User: The target is a four helix bundle protein from Cyanophyceae.

Target sequence: MIRSGTSIGANVEESQAAQSTADFVHKLEIALKEARETRYWLRLLIAVELFPESRLRPLLTESEELIKIIASIVVKTKRNRANNKL

Starting binder: SSEANRRLLQEDPEAFLRRYGDAIRAENREFAPDATDEEILRRLQVIARPLNSGDLREAARALLQ

Modelled complex:
Amino acid sequence: MIRSGTSIGANVEESQAAQSTADFVHKLEIALKEARETRYWLRLLIAVELFPESRLRPLLTESEELIKIIASIVVKTKRNRANNKL
Amino acid sequence: SSEANRRLLQEDPEAFLRRYGDAIRAENREFAPDATDEEILRRLQVIARPLNSGDLREAARALLQ
Repeated sequence: MIRSGTSIGANVEESQAAQSTADFVHKLEIALKEARETRYWLRLLIAVELFPESRLRPLLTESEELIKIIASIVVKTKRNRANNKL
Repeated sequence: SSEANRRLLQEDPEAFLRRYGDAIRAENREFAPDATDEEILRRLQVIARPLNSGDLREAARALLQ
């Protein structure tokens, strides 16, 4: 009885942490997809000359830096989860 | 000019594609390989309409919808 109750509490706590981490990664991957699509559209707008490059270039640079940051967090988070299994 | 190209896109999309089609396909190969020229042209027309003030974040958000 005591062991069974403690095991249930530990499983719920671990499941909530695992769900939270997986949800965190999922939301970051959605953000990464959106940032990559934004970068693609900015590159296209420059290439077809629909807006002055000087106005788009800072936004393109920002999108590229955001992609790097988010991708790094995703990789690190996934690596940390794998390492914790051993 | 960029204003002239926005007008060309709206008023003569076939001429726009003749001028910029190769550039569009080059960018699409990496990020939207299955998109047709017509789909991309339509999305560019949507972006070009609301950007009279230069609010590129609003236009990018419209593309992601």

Expert: Every structure and every effect of a sequence change here is inferred from computational predictions, not measured.

User: The first step is R6Y/L9I/E27N/S53T. What happens?

Expert: Binder R6 hydrogen-bonds to the backbone of target L50 and touches F51, while binder L9 rests on L50. Binder E27 forms a salt bridge with target R43 and touches L44; S53 has no steady partner. The variant ranks far lower, with no reliable placement on the target. Losing the polar links of R6 and E27 may be responsible. The starting binder remains the template.

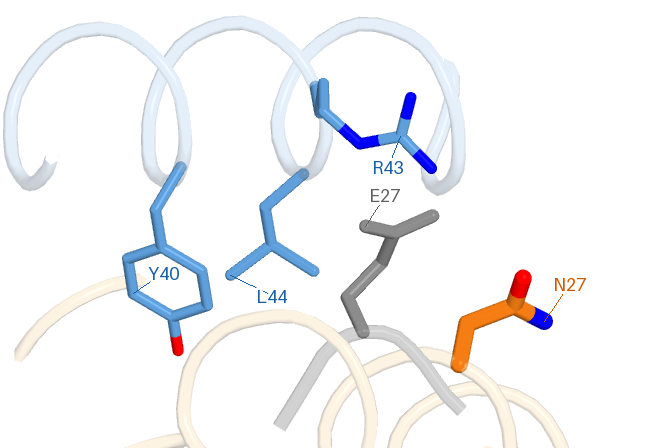
E27N near target Y40, R43 and L44, with the old side chain gray, the new one orange and target residues blue. Dashes in these pictures mark polar contacts in a single prediction; the text counts only contacts that most of the models share.

User: What about A23M/L44N?

Expert: Binder A23 grazes target A47, and binder L44 nestles among target W41, L44 and L50. The pair is predicted to be very harmful, leaving the binder's position uncertain. Polar asparagine probably suits that greasy patch poorly.

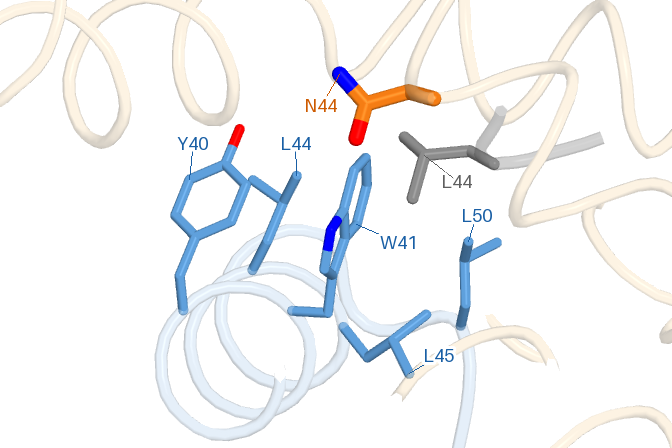
Binder L44N among target W41, L44, L45 and L50.

User: How does L9I/L56R fare?

Expert: Binder L9 touches target L50, and binder L56 meets the target's own L56. This step ranks higher and becomes the template. I9 keeps the L50 contact, while R56 finds no steady partner. Binder A48 now reaches target L50, though binder L51 and L63 lose target F51 and W41, respectively. These contacts do not explain the gain.

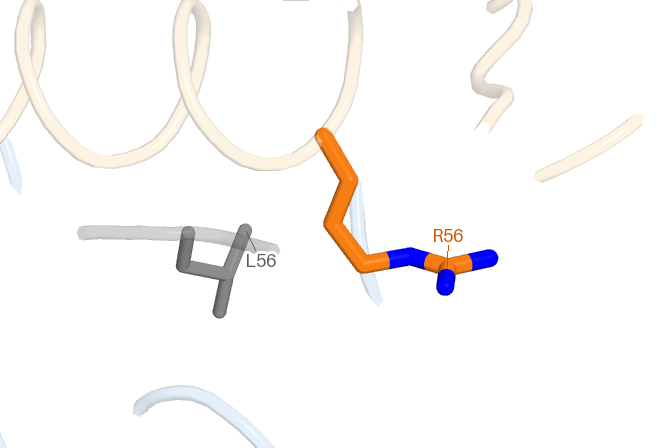
Binder L56R, with no target residue close enough to draw.

User: And F31L/L44R?

Expert: Binder F31 lies against target R36, E37 and Y40, and binder L44 occupies the patch beside target W41. The result is computed to be strongly unfavorable, and no dependable arrangement emerges. Burying a charge among nonpolar side chains is a likely cost, and losing the ring at 31 may add to it.

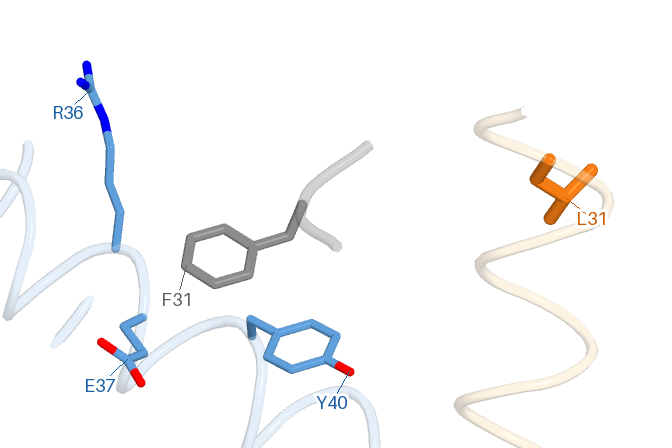
F31L beside target R36, E37 and Y40.

User: What does Y20N/I47A do?

Expert: Binder Y20 covers target V48 and E49, hydrogen-bonding to the latter, while binder I47 contacts target W41, L45 and F51. The design ranks far below the template and has no convincing docked position. Both substitutions shrink the side chain, presumably removing useful hydrophobic surface.

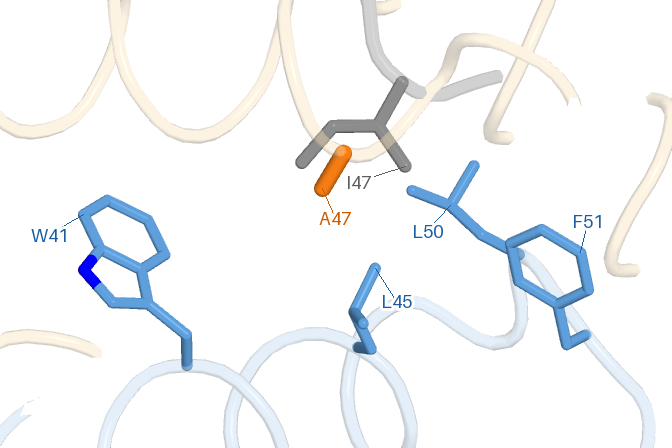
I47A with target W41, L45, L50 and F51.

User: What comes of S2E/N5V/N28I/L44Q?

Expert: Binder S2 touches target F51 and P52. Binder N5 and N28 hydrogen-bond to the target's E49 backbone and Y40, respectively, and binder L44 sits in its nonpolar patch. The combination is predicted to be very harmful, with the complex poorly defined. Valine and isoleucine side chains cannot make those bonds, and glutamine again makes position 44 polar; any of these could matter.

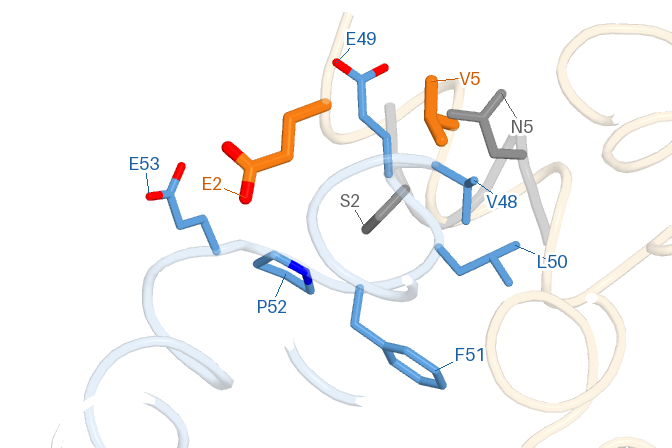
S2E and N5V near target E49, L50, F51 and P52.

User: How about R43K/A48I?

Expert: Binder R43 leans on target W41, and binder A48 on target L50. This one ranks lower. Both new residues keep those partners, while target F51 trades contact with binder I47 for binder L51. Bulkier isoleucine may nudge the binder's third helix, but the contacts give no clear cause.

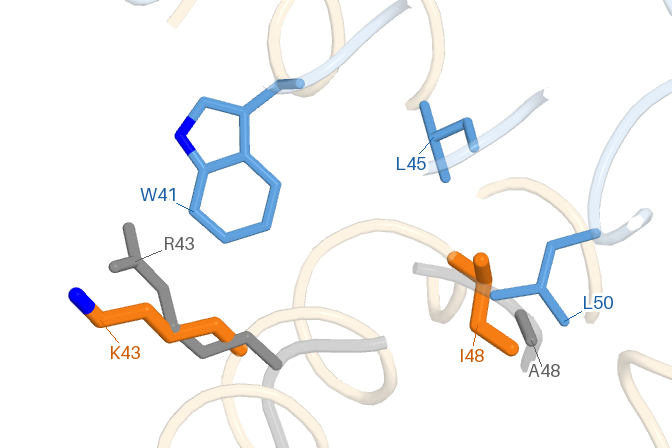
Binder A48I and R43K with target W41, L45 and L50.

User: What happens with S1F/E27V/A32R/A48P?

Expert: Binder S1 and A32 only brush target E49 and Y40, respectively. Binder E27 pairs with target R43, and binder A48 touches target L50. The step is computed to be strongly unfavorable, and the binder cannot be placed reliably. Valine cannot form the salt bridge, and proline probably disrupts the third helix.

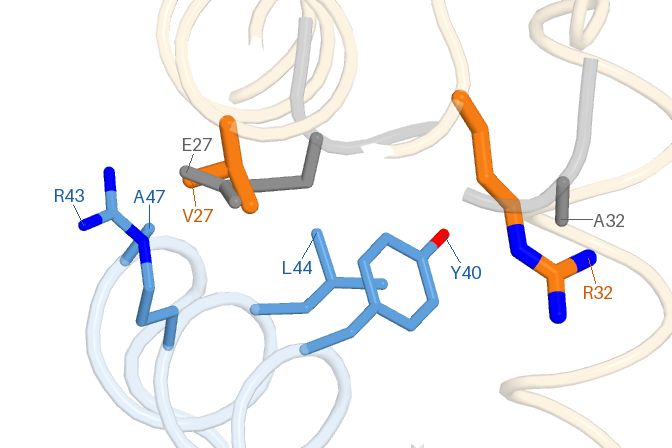
E27V and A32R near target Y40, R43, L44 and A47.

User: And S2H/N28T/N52A/L63M?

Expert: Binder S2 touches target F51 and P52, and binder N28 hydrogen-bonds to target Y40. Binder N52 and L63 lack steady partners. The set is predicted to be helpful and gives the new template.

H2 spans target E49 through P52, and T28 keeps the Y40 bond while also resting against that residue. A52 meets target F51, and its backbone bonds to target R55. M63 settles against target T38, W41 and L42, with a backbone hydrogen bond to W41. The broader coverage probably helps, though no single substitution can take the credit.

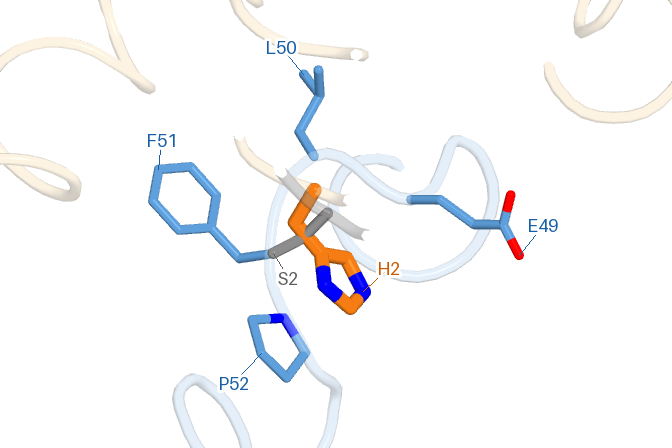
S2H beside target E49, L50, F51 and P52.

User: What does F31E/I40L/R43Q/A48L do?

Expert: Binder F31 contacts target E37 and Y40, and binder I40 skims target Y40, W41 and L44. Binder R43 and A48 rest on target W41 and F51, respectively. The variant ranks far lower. Q43 and L48 keep their partners and L40 stays marginal, but E31 retains only Y40. The binder also loses the E27 salt bridge, the T28 hydrogen bond and its L44 contact with target L50. Repulsion between E31 and target E37 may unsettle the second helix.

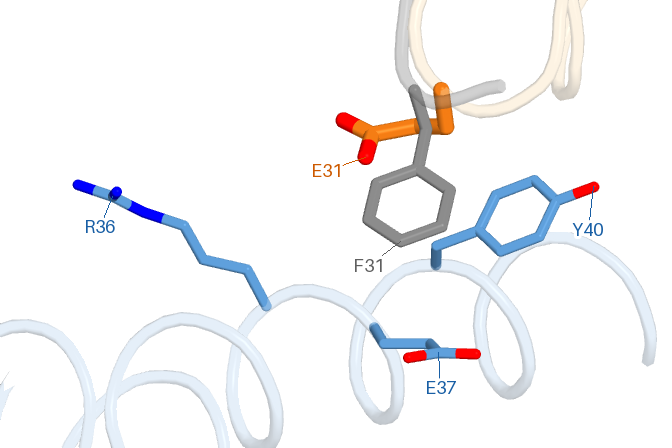
F31E with target R36, E37 and Y40.

User: How does I24F/E27Y/L51T/A52I turn out?

Expert: Binder I24 lies on target L44 and V48, and binder E27 pairs with target R43. Binder L51 and A52 both touch target F51 and bond through their backbones to R55, with L51 also reaching target L56. The changes are computed to be highly unfavorable. F24 makes only glancing contact, T51 and I52 disengage, and binder T28 loses target Y40. Y27 touches target Y40, R43 and A47 without a salt bridge. Added packing by binder I40 and I47 apparently cannot compensate.

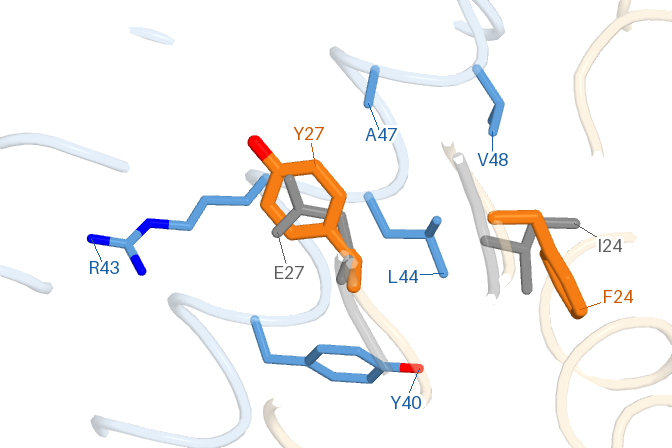
E27Y and I24F near target Y40, R43, L44, A47 and V48.

User: What about A23F/M63F?

Expert: Binder A23 grazes target L44 and A47, while binder M63 contacts target T38, W41 and L42. The pair ranks far below the template. F23 now sits against L44 and A47, and F63 adds target L45 but loses the backbone bond to W41. Rigid rings may fit less well than small alanine and flexible methionine, even while touching more of the target.

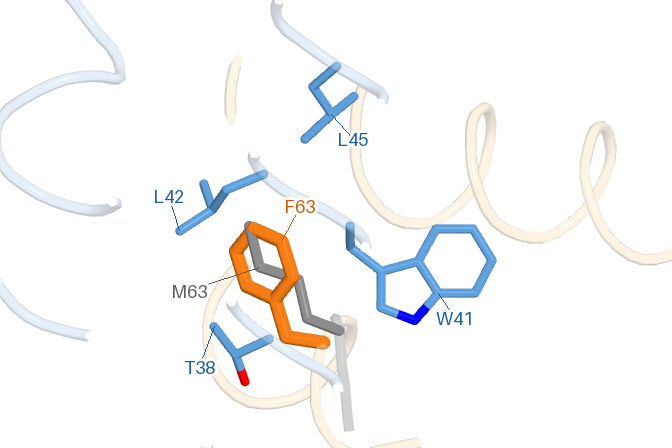
M63F among target T38, W41, L42 and L45.

User: What comes of H2P/Y20F/F31H/A60L?

Expert: Binder H2 spans target E49 through P52, and binder Y20 touches target V48 and hydrogen-bonds to E49. Binder F31 meets target E37 and Y40, while binder A60 brushes target I2 and T6. This design ranks higher and is carried forward as the template.

P2 keeps target F51 and P52, F20 keeps V48 and E49 without the hydrogen bond, and L60 just reaches T38. H31 preserves both contacts and adds a hydrogen bond to E37. A ring that can donate to a carboxylate plausibly suits this spot, although its effect is not isolated.

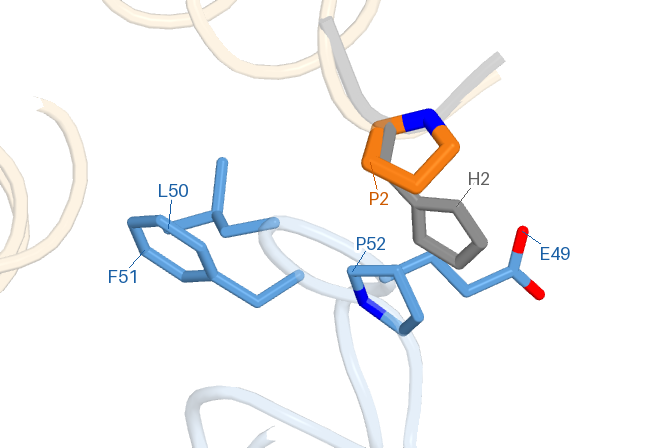
H2P beside target E49, L50, F51 and P52.

User: And P2Y/R6K/I47S/L51I?

Expert: Binder P2, R6 and L51 all touch target F51. R6 also bonds to the target's L50 backbone, L51 engages target R55 and L56, and binder I47 rests on target W41. The step is predicted to be very harmful. Y2 spreads over target E49 through P52, but K6 loses the hydrogen bond, S47 leaves W41 and I51 has no steady contact. Binder H31 also loses its bond to target E37. Thinner packing along the third helix is one likely cause.

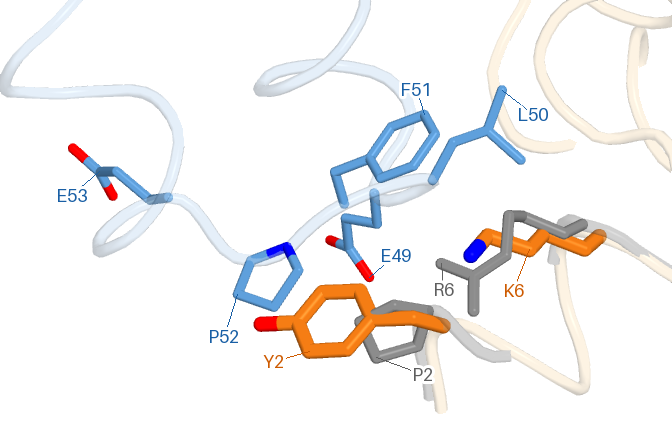
P2Y and R6K near target E49, L50, F51 and P52.

User: How does R6M/F16V/R19K/L64H fare?

Expert: Binder R6 bonds to the target's L50 backbone, and binder F16 covers target V48 and L50. Binder R19 skims target E49, while binder L64 touches target E34 and E37. The outcome is computed to be unfavorable. M6 keeps only packing against L50, and V16 and K19 have no steady partners. H64 reaches target I8 and hydrogen-bonds to T38 and the E34 backbone, but the losses around L50 seem to outweigh this.

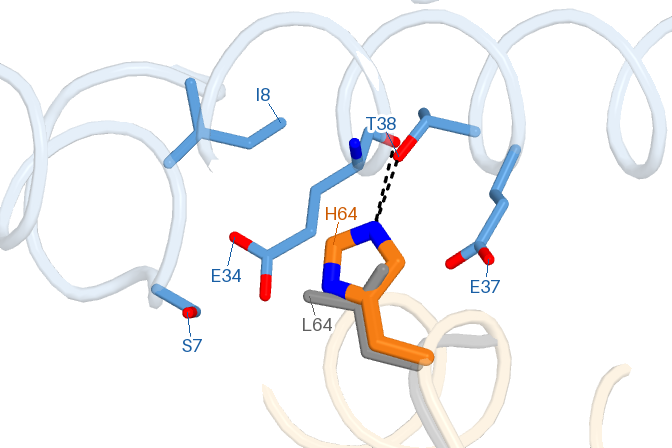
L64H with target I8, E34, E37 and T38.

User: What does T28W/A48R do?

Expert: Binder T28 touches and hydrogen-bonds to target Y40, and binder A48 sits against target F51. The variant ranks far lower. W28 only grazes Y40, without the bond, while R48 still meets F51. Both positions may have too little room for large side chains.

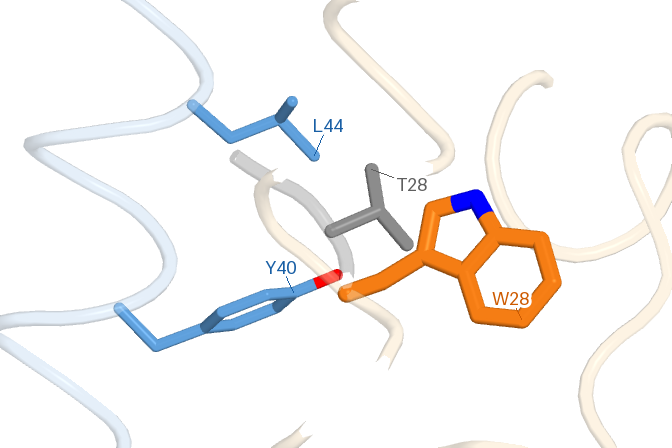
T28W near target Y40 and L44.

User: Which design is best overall, and what does this target want?

Expert: The best carries L9I/L56R, then S2H/N28T/N52A/L63M, then H2P/Y20F/F31H/A60L. It ranks far higher than the start, and its interface is predicted with confidence.

Final binder: SPEANRRLIQEDPEAFLRRFGDAIRAETREHAPDATDEEILRRLQVIARPLASGDRREALRAMLQ

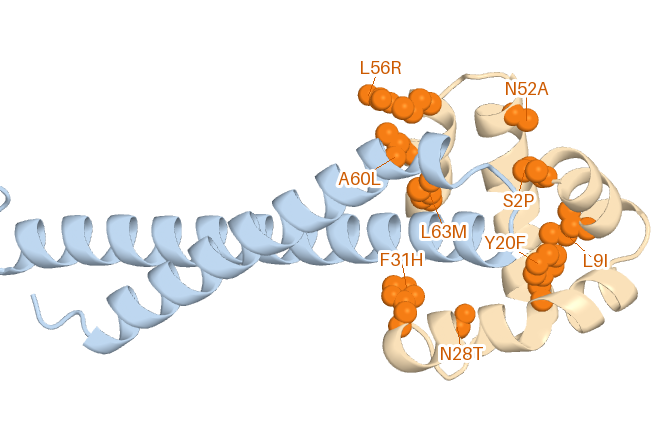
The final complex, with the target pale blue, the binder pale orange and side chains that differ from the start as orange spheres.

Because substitutions always come in groups, preferences at single positions are inferences. The predictions favor nonpolar cover over target W41, L44, L45, V48, L50 and F51. The binder supplies it with leucine at 44 and 51, isoleucine at 24 and 47, aromatic rings at 16 and 20, small alanines at 48 and 52, and flexible methionine at 63.

Around that core, they favor matched polar partners: binder N5 and R6 for the target's E49 and L50 backbone, binder E27 for target R43, a compact hydrogen-bonding residue such as binder T28 for target Y40, and binder H31 for target E37.

They argue against polar or charged residues at binder 44, smaller side chains at 16, 47 or 51, bulk or proline at 48, and large rings at 24, 28 or 63. They also disfavor giving up the salt bridge at binder 27 or placing an acid opposite target E37.